# Fitting a nanobody to an I36 peptidase inhibitor

How does a binder grip a patch of strands and loop where greasy side chains lie beside polar groups? It must cover the nonpolar surface while finding partners for any charge or backbone group it buries. The target here is a family I36 peptidase inhibitor from Sinosporangium, and the binder is a nanobody.

Target: MKLKKWAGMFSAATLLTAGALAGMAGTAHAIPEQCSTTQNGPSSATSYCATGTGQHRVVVAFVHANPWIGIGVIEGPWADVGSSSTINVLGTIRHVTILKR

Starting nanobody: QVQLVESGGGSVQAGGSLRLSCAASGSISSTYLMGWFRQAPGKEREGVAALLLLTGSTYYANSVKGRFTVSLDNAKNTVYLQMNSLKPEDTALYYCAAGKFIFLGRRGRSQIKYWGQGTQVTVSA

Backbone model:
């Protein structure tokens, strides 16, 4: 997991001068942001993240389309922020979610 | 390297309840289903319930809907099967499992990576 390094900007020298807040919230994590999922059809879904850093992937739960009912989980490829992750399944999607790293 | 350990099996009269536990020793990816299978003597093993770790979504075989509930305790790394209104037909060896594809019912091929050893449930008439 990549971390955006905030400590170097805030820590040793000028950030601890009088009146400056050392940002505990200034530690950046490698996490995608402004993310969405789209179900492109009954058997296809996509994740997308517009900002942040790191990678994301679409994850779907689906019902297999044969006469016996099976429940499966499959992940799309890891994609960078600004790119899409898409999966197609042989079956009907029941749940779409996103995984970040 | 994950081990699944079931507990909570036993004997009960028809109409009674039991709760099975499945403790996982180690990390299971949140993209797995965890589920419960059962095998009665002389019968094929069948999937009875499943839970997607990532979302908490649950799925049940028709034979147990409304009577069985699967749930997850993330803090304890443990999946439960609450079995209410038990019938003699529920008598079986119950297995915990984790995998990417689970068939519910008797006919189908599940994709299971980790199996527990099983715990016996016996329901008297």
């Amino acid at each position: 997991m990549k971390l955006k390094k905030w400590a170097g900007m805030f820590s040793a020298a000028t950030l601890l001068t009088a009146g400056a807040l050392a940002g505990m919230a200034g530690t950046a994590h490698a996490i995608p942001e402004q993310c969405s999922t789209t179900q492109n059809g009954p058997s296809s879904a996509t994740s997308y993240c517009a900002t942040g850093t790191g990678q994301h992937r679409v994850v779907v739960a689906f019902v297999h389309a044969n006469p016996w009912i099976g429940i499966g989980v499959i992940e799309g490829p890891w994609a960078d922020v600004g790119s899409s992750s898409t999966i197609n399944v042989l079956g009907t999607i029941r749940h779409v979610t996103i995984l970040k790293r | 390297q994950v081990q699944l350990v079931e507990s909570g099996g036993g004997s009960v009269q028809a109409g009674g309840s039991l709760r099975l536990s499945c403790a996982a020793s180690g990390s299971i990816s949140s993209t797995y289903l965890m589920g419960w299978f059962r095998q009665a003597p002389g019968k094929e093993r069948e999937g009875v319930a499943a839970l997607l770790l990532l979302t908490g979504s649950t799925y049940y075989a028709n034979s147990v809907k409304g009577r069985f509930t699967v749930s997850l305790d993330n803090a304890k790394n443990t999946v439960y099967l609450q079995m209410n209104s038990l019938k003699p037909e529920d008598t079986a060896l119950y297995y915990c499992a984790a995998g990417k594809f689970i068939f519910l019912g008797r006919r189908g091929r599940s994709q299971i990576k980790y199996w527990g050893q099983g715990t016996q449930v016996t329901v008297s008439a």

Every structure and outcome below comes from computer prediction, with nothing measured at the bench. Residues are numbered sequentially along each chain, not by an antibody scheme. Swaps are always in the nanobody, and each mutant is built on and compared with the best design so far.

## Ser57Ala and Leu104Ser

Q: Ser57 in CDR2 grazes the target's His95, and Leu104 in CDR3 forms a backbone hydrogen bond with the target's Ile69. What do alanine and serine do here?

A: The mutant ranks lower and has no reliable pose. Serine could make the same backbone bond, so the contacts leave the loss unexplained.

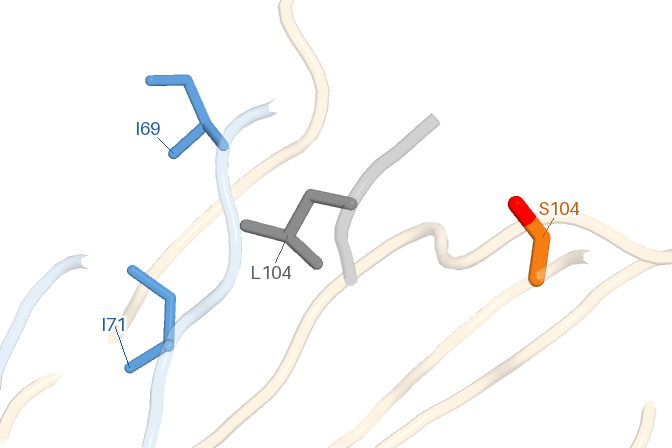
Leu104Ser, overlaid on the earlier pose near Ile69 and Ile71, with the old side chain gray, the new one orange and target residues blue. These views use one predicted model apiece and draw its polar contacts as dashes; the text counts only contacts that most of the models share.

## Ser30Asp and Phe103Ile

Q: Ser30 in CDR1 has no lasting contact, while Phe103 in CDR3 rests against the target's Trp68 and Ile69. How do aspartate and isoleucine fare?

A: They are predicted to weaken binding, and the pose becomes uncertain. Isoleucine may cover the target loop less well than a ring, though the added charge could also contribute.

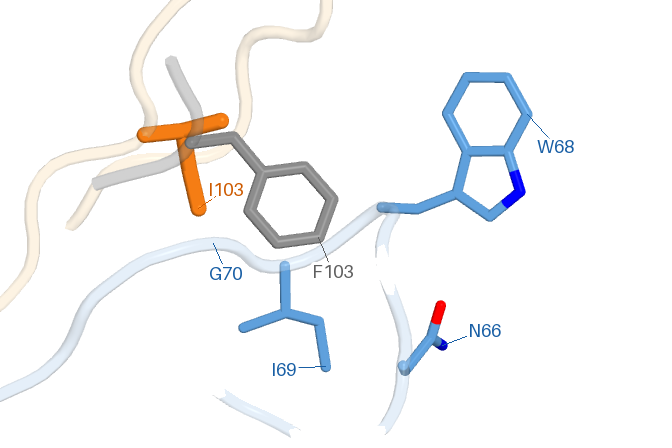
Phe103Ile beside the target's Trp68 and Ile69.

## Thr31Asn

Q: Thr31 in CDR1 touches the target's Val59 and Glu75, hydrogen bonding to the latter. What happens with asparagine?

A: It outperforms in silico and is carried forward. Asn31 keeps both contacts with Glu75 but leaves Val59, and the nanobody's Arg107 stops packing against the target's Trp68. The amide may suit the carboxylate better, although the contacts show no clear gain.

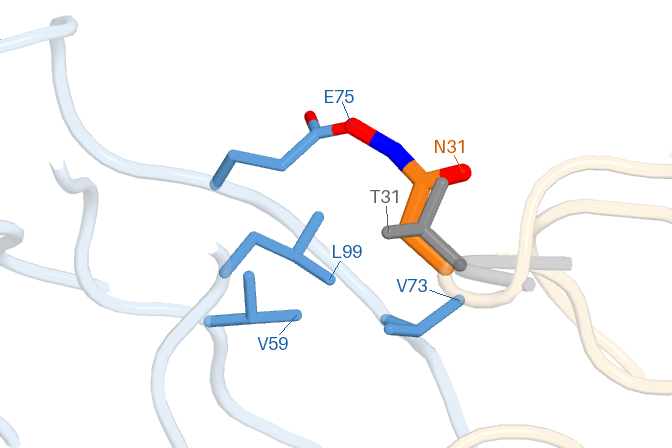
Thr31Asn with the target's Val59 and Glu75.

## Asn31Lys and Lys100Phe

Q: Asn31 hydrogen bonds to the target's Glu75, and Lys100 in CDR3 forms a salt bridge with it while bonding to the backbone of the target's Val73. What if they become lysine and phenylalanine?

A: The mutant is predicted to bind more weakly. Phe100 keeps the backbone bond, but Lys31 merely leans on Glu75. The glutamate loses both polar partners, a likely cost.

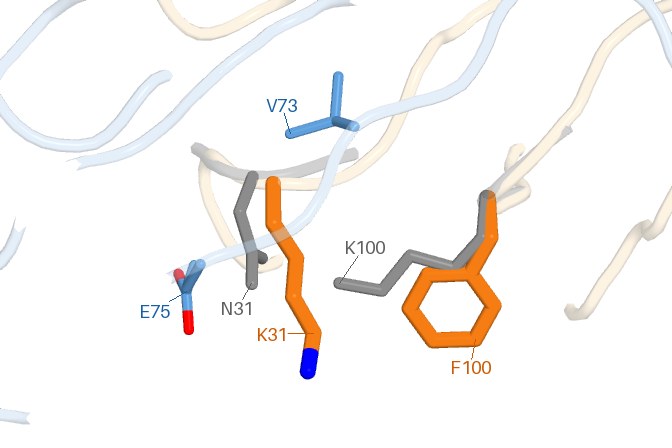
Lys100Phe and Asn31Lys near the target's Val73 and Glu75, with the old binder overlaid on the new pose.

## Tyr32Ile and Gly108Met

Q: Tyr32 in CDR1 skims the target's Val73, and Gly108 in CDR3 skims its Trp68. What do isoleucine and methionine bring?

A: The mutant ranks far lower, with no dependable pose. Such faint contacts cannot explain this, but either residue might help shape its loop.

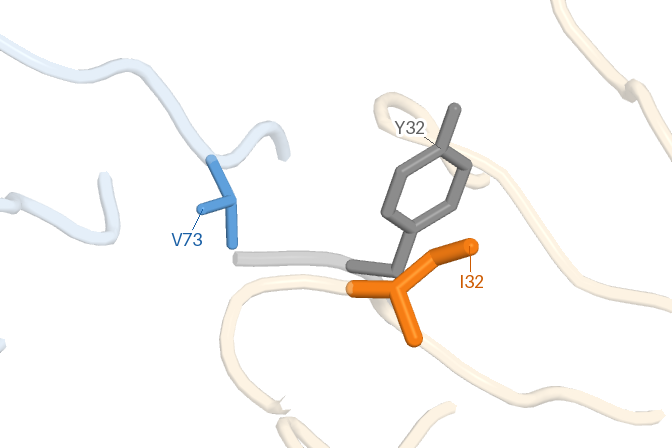
Tyr32Ile beside the target's Val73.

## Tyr32Glu and Phe101Ile

Q: Tyr32 lies at the edge of the target's Val73, while Phe101 in CDR3 nestles among its Phe62, His64, Ile69 and Gly72. How do glutamate and isoleucine compare?

A: They greatly underperform in silico, and no clear pose emerges. Removing a well-surrounded ring and adding charge near a greasy surface are both plausible causes.

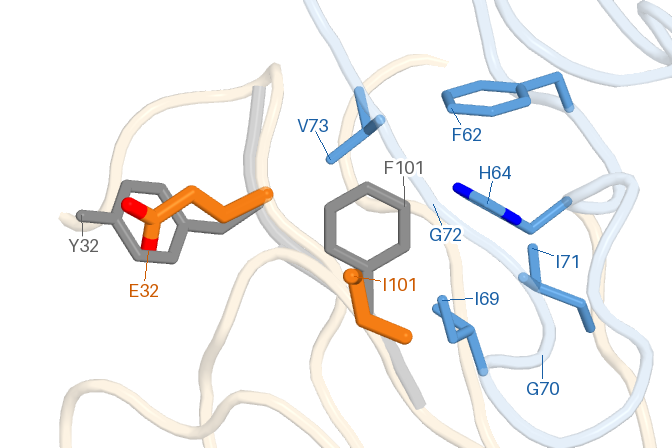
Phe101Ile and Tyr32Glu, overlaid on the earlier pose near the target's Phe62, His64, Ile69 and Val73.

## Phe101Thr

Q: What if Phe101 alone changes, offering threonine to the target's Phe62, His64, Ile69 and Gly72?

A: The swap is predicted to weaken binding and leaves the pose unsettled. Threonine, like isoleucine, is short and branched, and probably cannot span the surface that the ring covers.

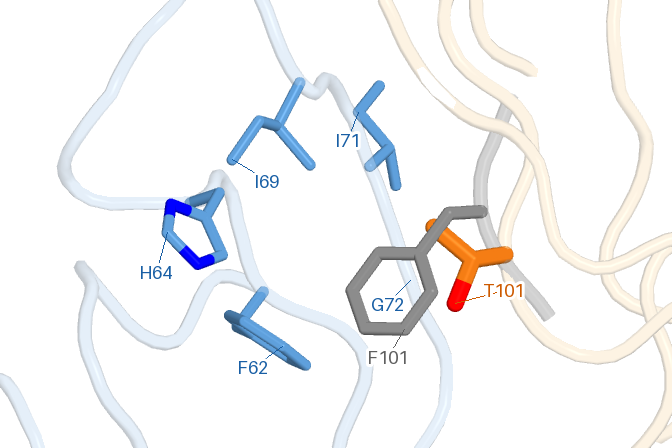
Phe101Thr among the target's Phe62, His64, Ile69 and Gly72.

## Tyr59Ala and Gly99Thr

Q: Tyr59 in CDR2 lies against the target's Ile71, and Gly99 in CDR3 brushes its Val73. What follows from alanine and threonine?

A: Predicted binding is much weaker, with no trustworthy pose. Alanine may leave Ile71 uncovered, or threonine may crowd the base of CDR3.

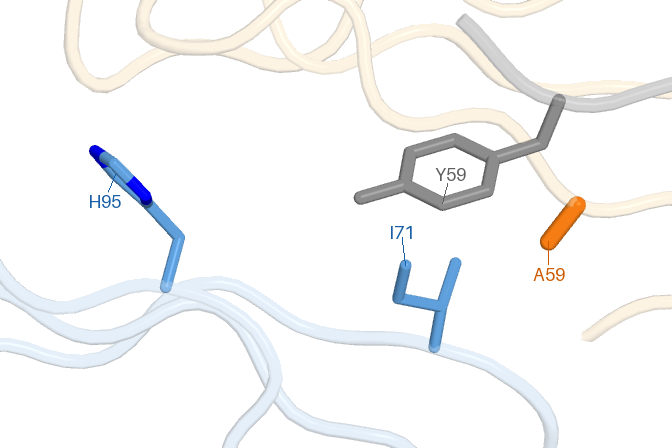
Tyr59Ala with the target's Ile71 and His95.

## Leu54Thr

Q: Leu54 in CDR2 bridges the target's Val59 and Thr97. How does threonine do?

A: It ranks lower. Thr54 still meets Thr97 but loses Val59, suggesting that this position needs more nonpolar reach.

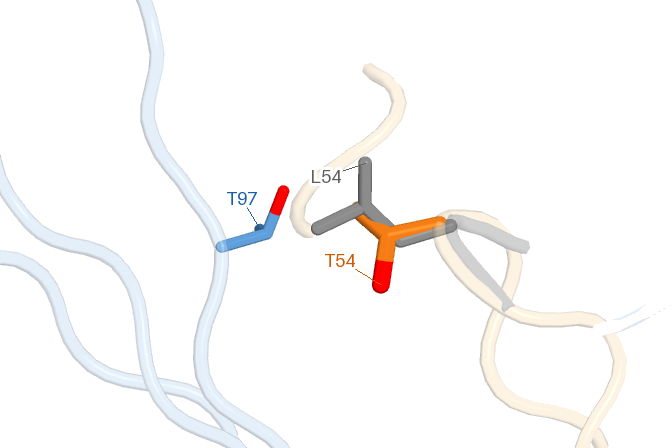
Leu54Thr beside the target's Thr97, with the old binder overlaid on the new pose.

## Asn31Ile and Thr55Asp

Q: Asn31 hydrogen bonds to the target's Glu75, and Thr55 in CDR2 grazes its His95. What about isoleucine and aspartate?

A: The mutant underperforms badly in silico and lacks a credible pose. Isoleucine's side chain cannot hydrogen bond to Glu75, though the new charge at 55 may share the blame.

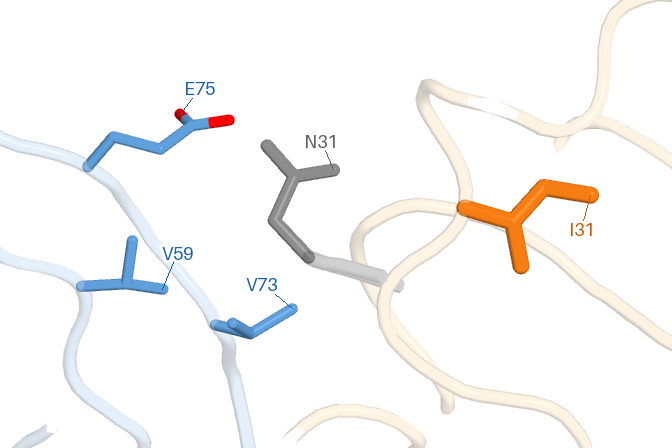
Asn31Ile, overlaid on the earlier pose near the target's Val59, Val73 and Glu75.

## Leu54Phe and Arg106Lys

Q: Leu54 contacts the target's Val59 and Thr97, while Arg106 in CDR3 only brushes its Trp68. What do phenylalanine and lysine change?

A: They are predicted to strengthen binding, and both are kept. Each retains its predecessor's contacts. The larger ring may fill the space over Val59 and Thr97 better, but neither swap is tested alone.

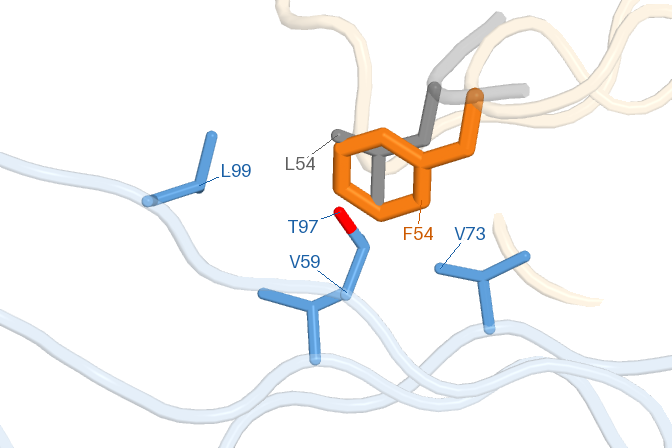
Leu54Phe with the target's Val59 and Thr97.

## Lys100Met and Arg107Val

Q: Lys100 bonds to the target's Val73 backbone and pairs with its Glu75, while Arg107 in CDR3 just reaches its Trp68. How do methionine and valine fare?

A: The mutant ranks far lower, without a reliable pose. Methionine resembles lysine in shape but cannot form the salt bridge, a likely cause, though valine may matter too.

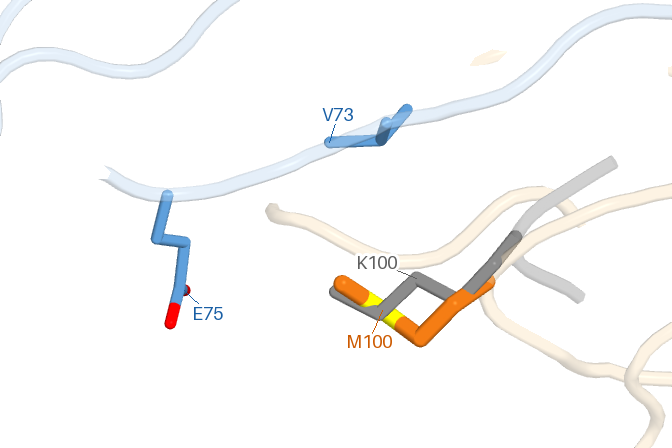
Lys100Met near the target's Val73 and Glu75.

## Phe54Gln and Leu104Phe

Q: Phe54 covers the target's Val59 and Thr97, and Leu104 now has no consistent contact. What happens with glutamine and phenylalanine, respectively?

A: The mutant is predicted to bind far more weakly, and its placement is uncertain. Polar glutamine may suit Val59 poorly, echoing threonine, or the ring at 104 may disturb CDR3.

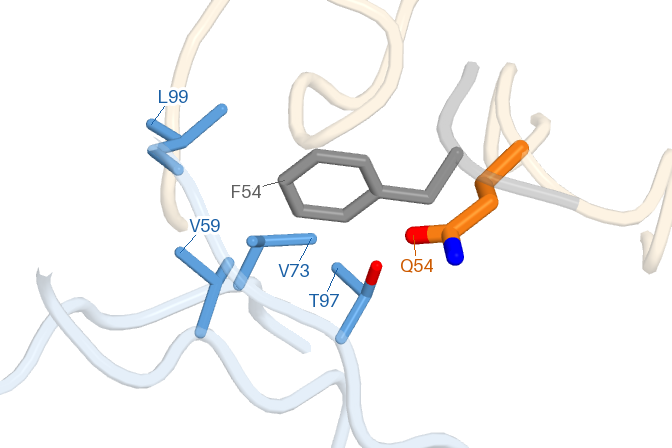
Phe54Gln with the target's Val59 and Thr97.

## Ser57Pro and Arg109Asp

Q: Ser57 now hydrogen bonds to the target's His95, and Arg109 in CDR3 to the backbone of its Trp68. What do proline and aspartate do?

A: They are predicted to weaken binding sharply, and no clear pose remains. Proline removes a hydroxyl and constrains the backbone, while aspartate reverses a charge, so either could be responsible.

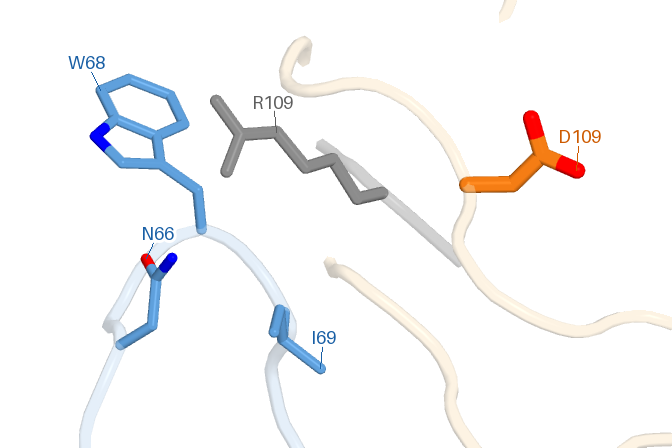
Arg109Asp, overlaid on the earlier pose near the target's Asn66, Trp68 and Ile69.

## Lys100Leu

Q: Lys100 holds the target's Val73 by its backbone and Glu75 by its charge. What does leucine do on its own?

A: It ranks far lower, with no dependable pose. All three uncharged replacements here appear in lower-ranking mutants, and this lone swap points most directly to the salt bridge.

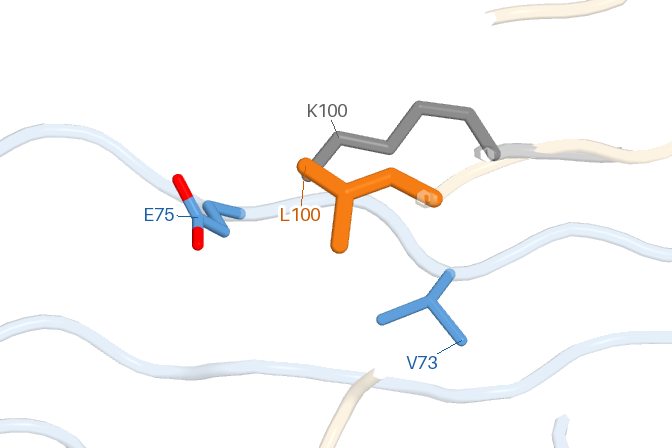
Lys100Leu near the target's Val73 and Glu75.

## Leu52Val and Ser57Thr

Q: In CDR2, Leu52 now touches the target's Ala61 and His95, and Ser57 hydrogen bonds to that histidine. How do valine and threonine compare?

A: The mutant is predicted to bind more tightly and becomes the best design so far. Val52 touches only Ala61, and Thr57 preserves the hydrogen bond. The nanobody's Phe101 gains the target's Ile74, while Phe103 loses the target's Gly70. Together, the swaps may let the loops settle more snugly.

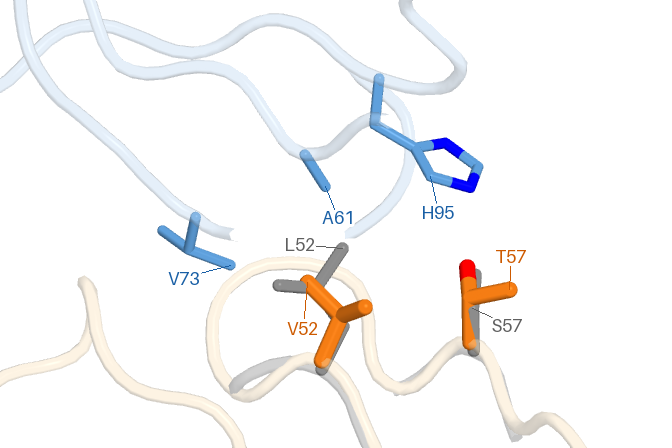
Leu52Val and Ser57Thr with the target's Ala61, Val73 and His95.

## Leu33Phe

Q: Leu33 in CDR1 sits against the target's Ile71, Gly72 and Val73. What does phenylalanine do there?

A: It greatly underperforms in silico and yields no settled pose. Leucine already lies close to the strand, so a ring probably crowds it.

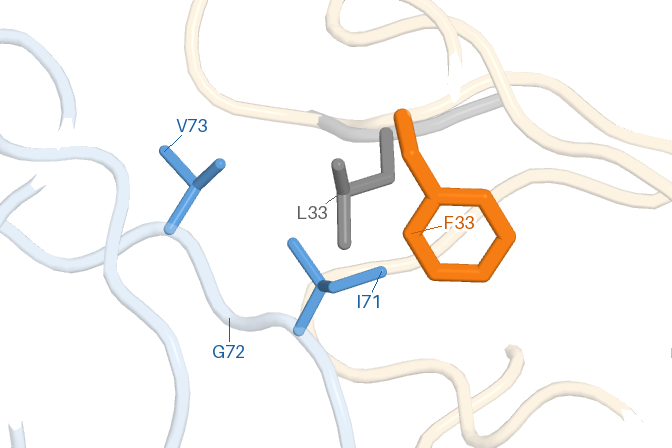
Leu33Phe, overlaid on the earlier pose near the target's Ile71, Gly72 and Val73.

## The resulting design

The best design overall carries Thr31Asn, Leu52Val, Leu54Phe, Ser57Thr and Arg106Lys. It ranks far higher than the start, and its interface is predicted with confidence.

Final nanobody: QVQLVESGGGSVQAGGSLRLSCAASGSISSNYLMGWFRQAPGKEREGVAALVLFTGTTYYANSVKGRFTVSLDNAKNTVYLQMNSLKPEDTALYYCAAGKFIFLGKRGRSQIKYWGQGTQVTVSA

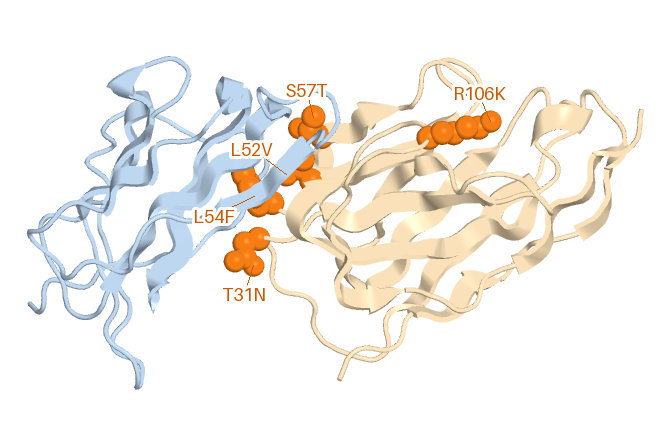
The whole final complex, with the target pale blue, the nanobody pale orange and changed side chains as orange spheres.

## What this target wants

The predictions favor a CDR3 that follows the target's backbone, with nanobody residues 100, 102 and 109 hydrogen bonding to the target's Val73, Ile71 and Trp68. The target's Glu75 is best served by lysine at 100 and a hydrogen-bonding asparagine at 31.

Nonpolar packing surrounds these bonds. The favored design sets Phe101 against the target's Phe62, Ile69 and Ile74, Phe103 on its Pro67 to Ile69 loop, and Tyr59 and Leu33 on its Ile71. In CDR2, a large nonpolar residue at 54 covers the target's Val59 and Thr97, a compact Val52 meets its Ala61, and a hydroxyl at 57 bonds to its His95.

The clearest things to avoid, by prediction, are losing the charge at 100, putting a small polar residue at 54 or 101, and adding bulk at 33. Even faintly touching residues such as the nanobody's Tyr32, Gly99 and Gly108 deserve caution, though they are changed only alongside other swaps.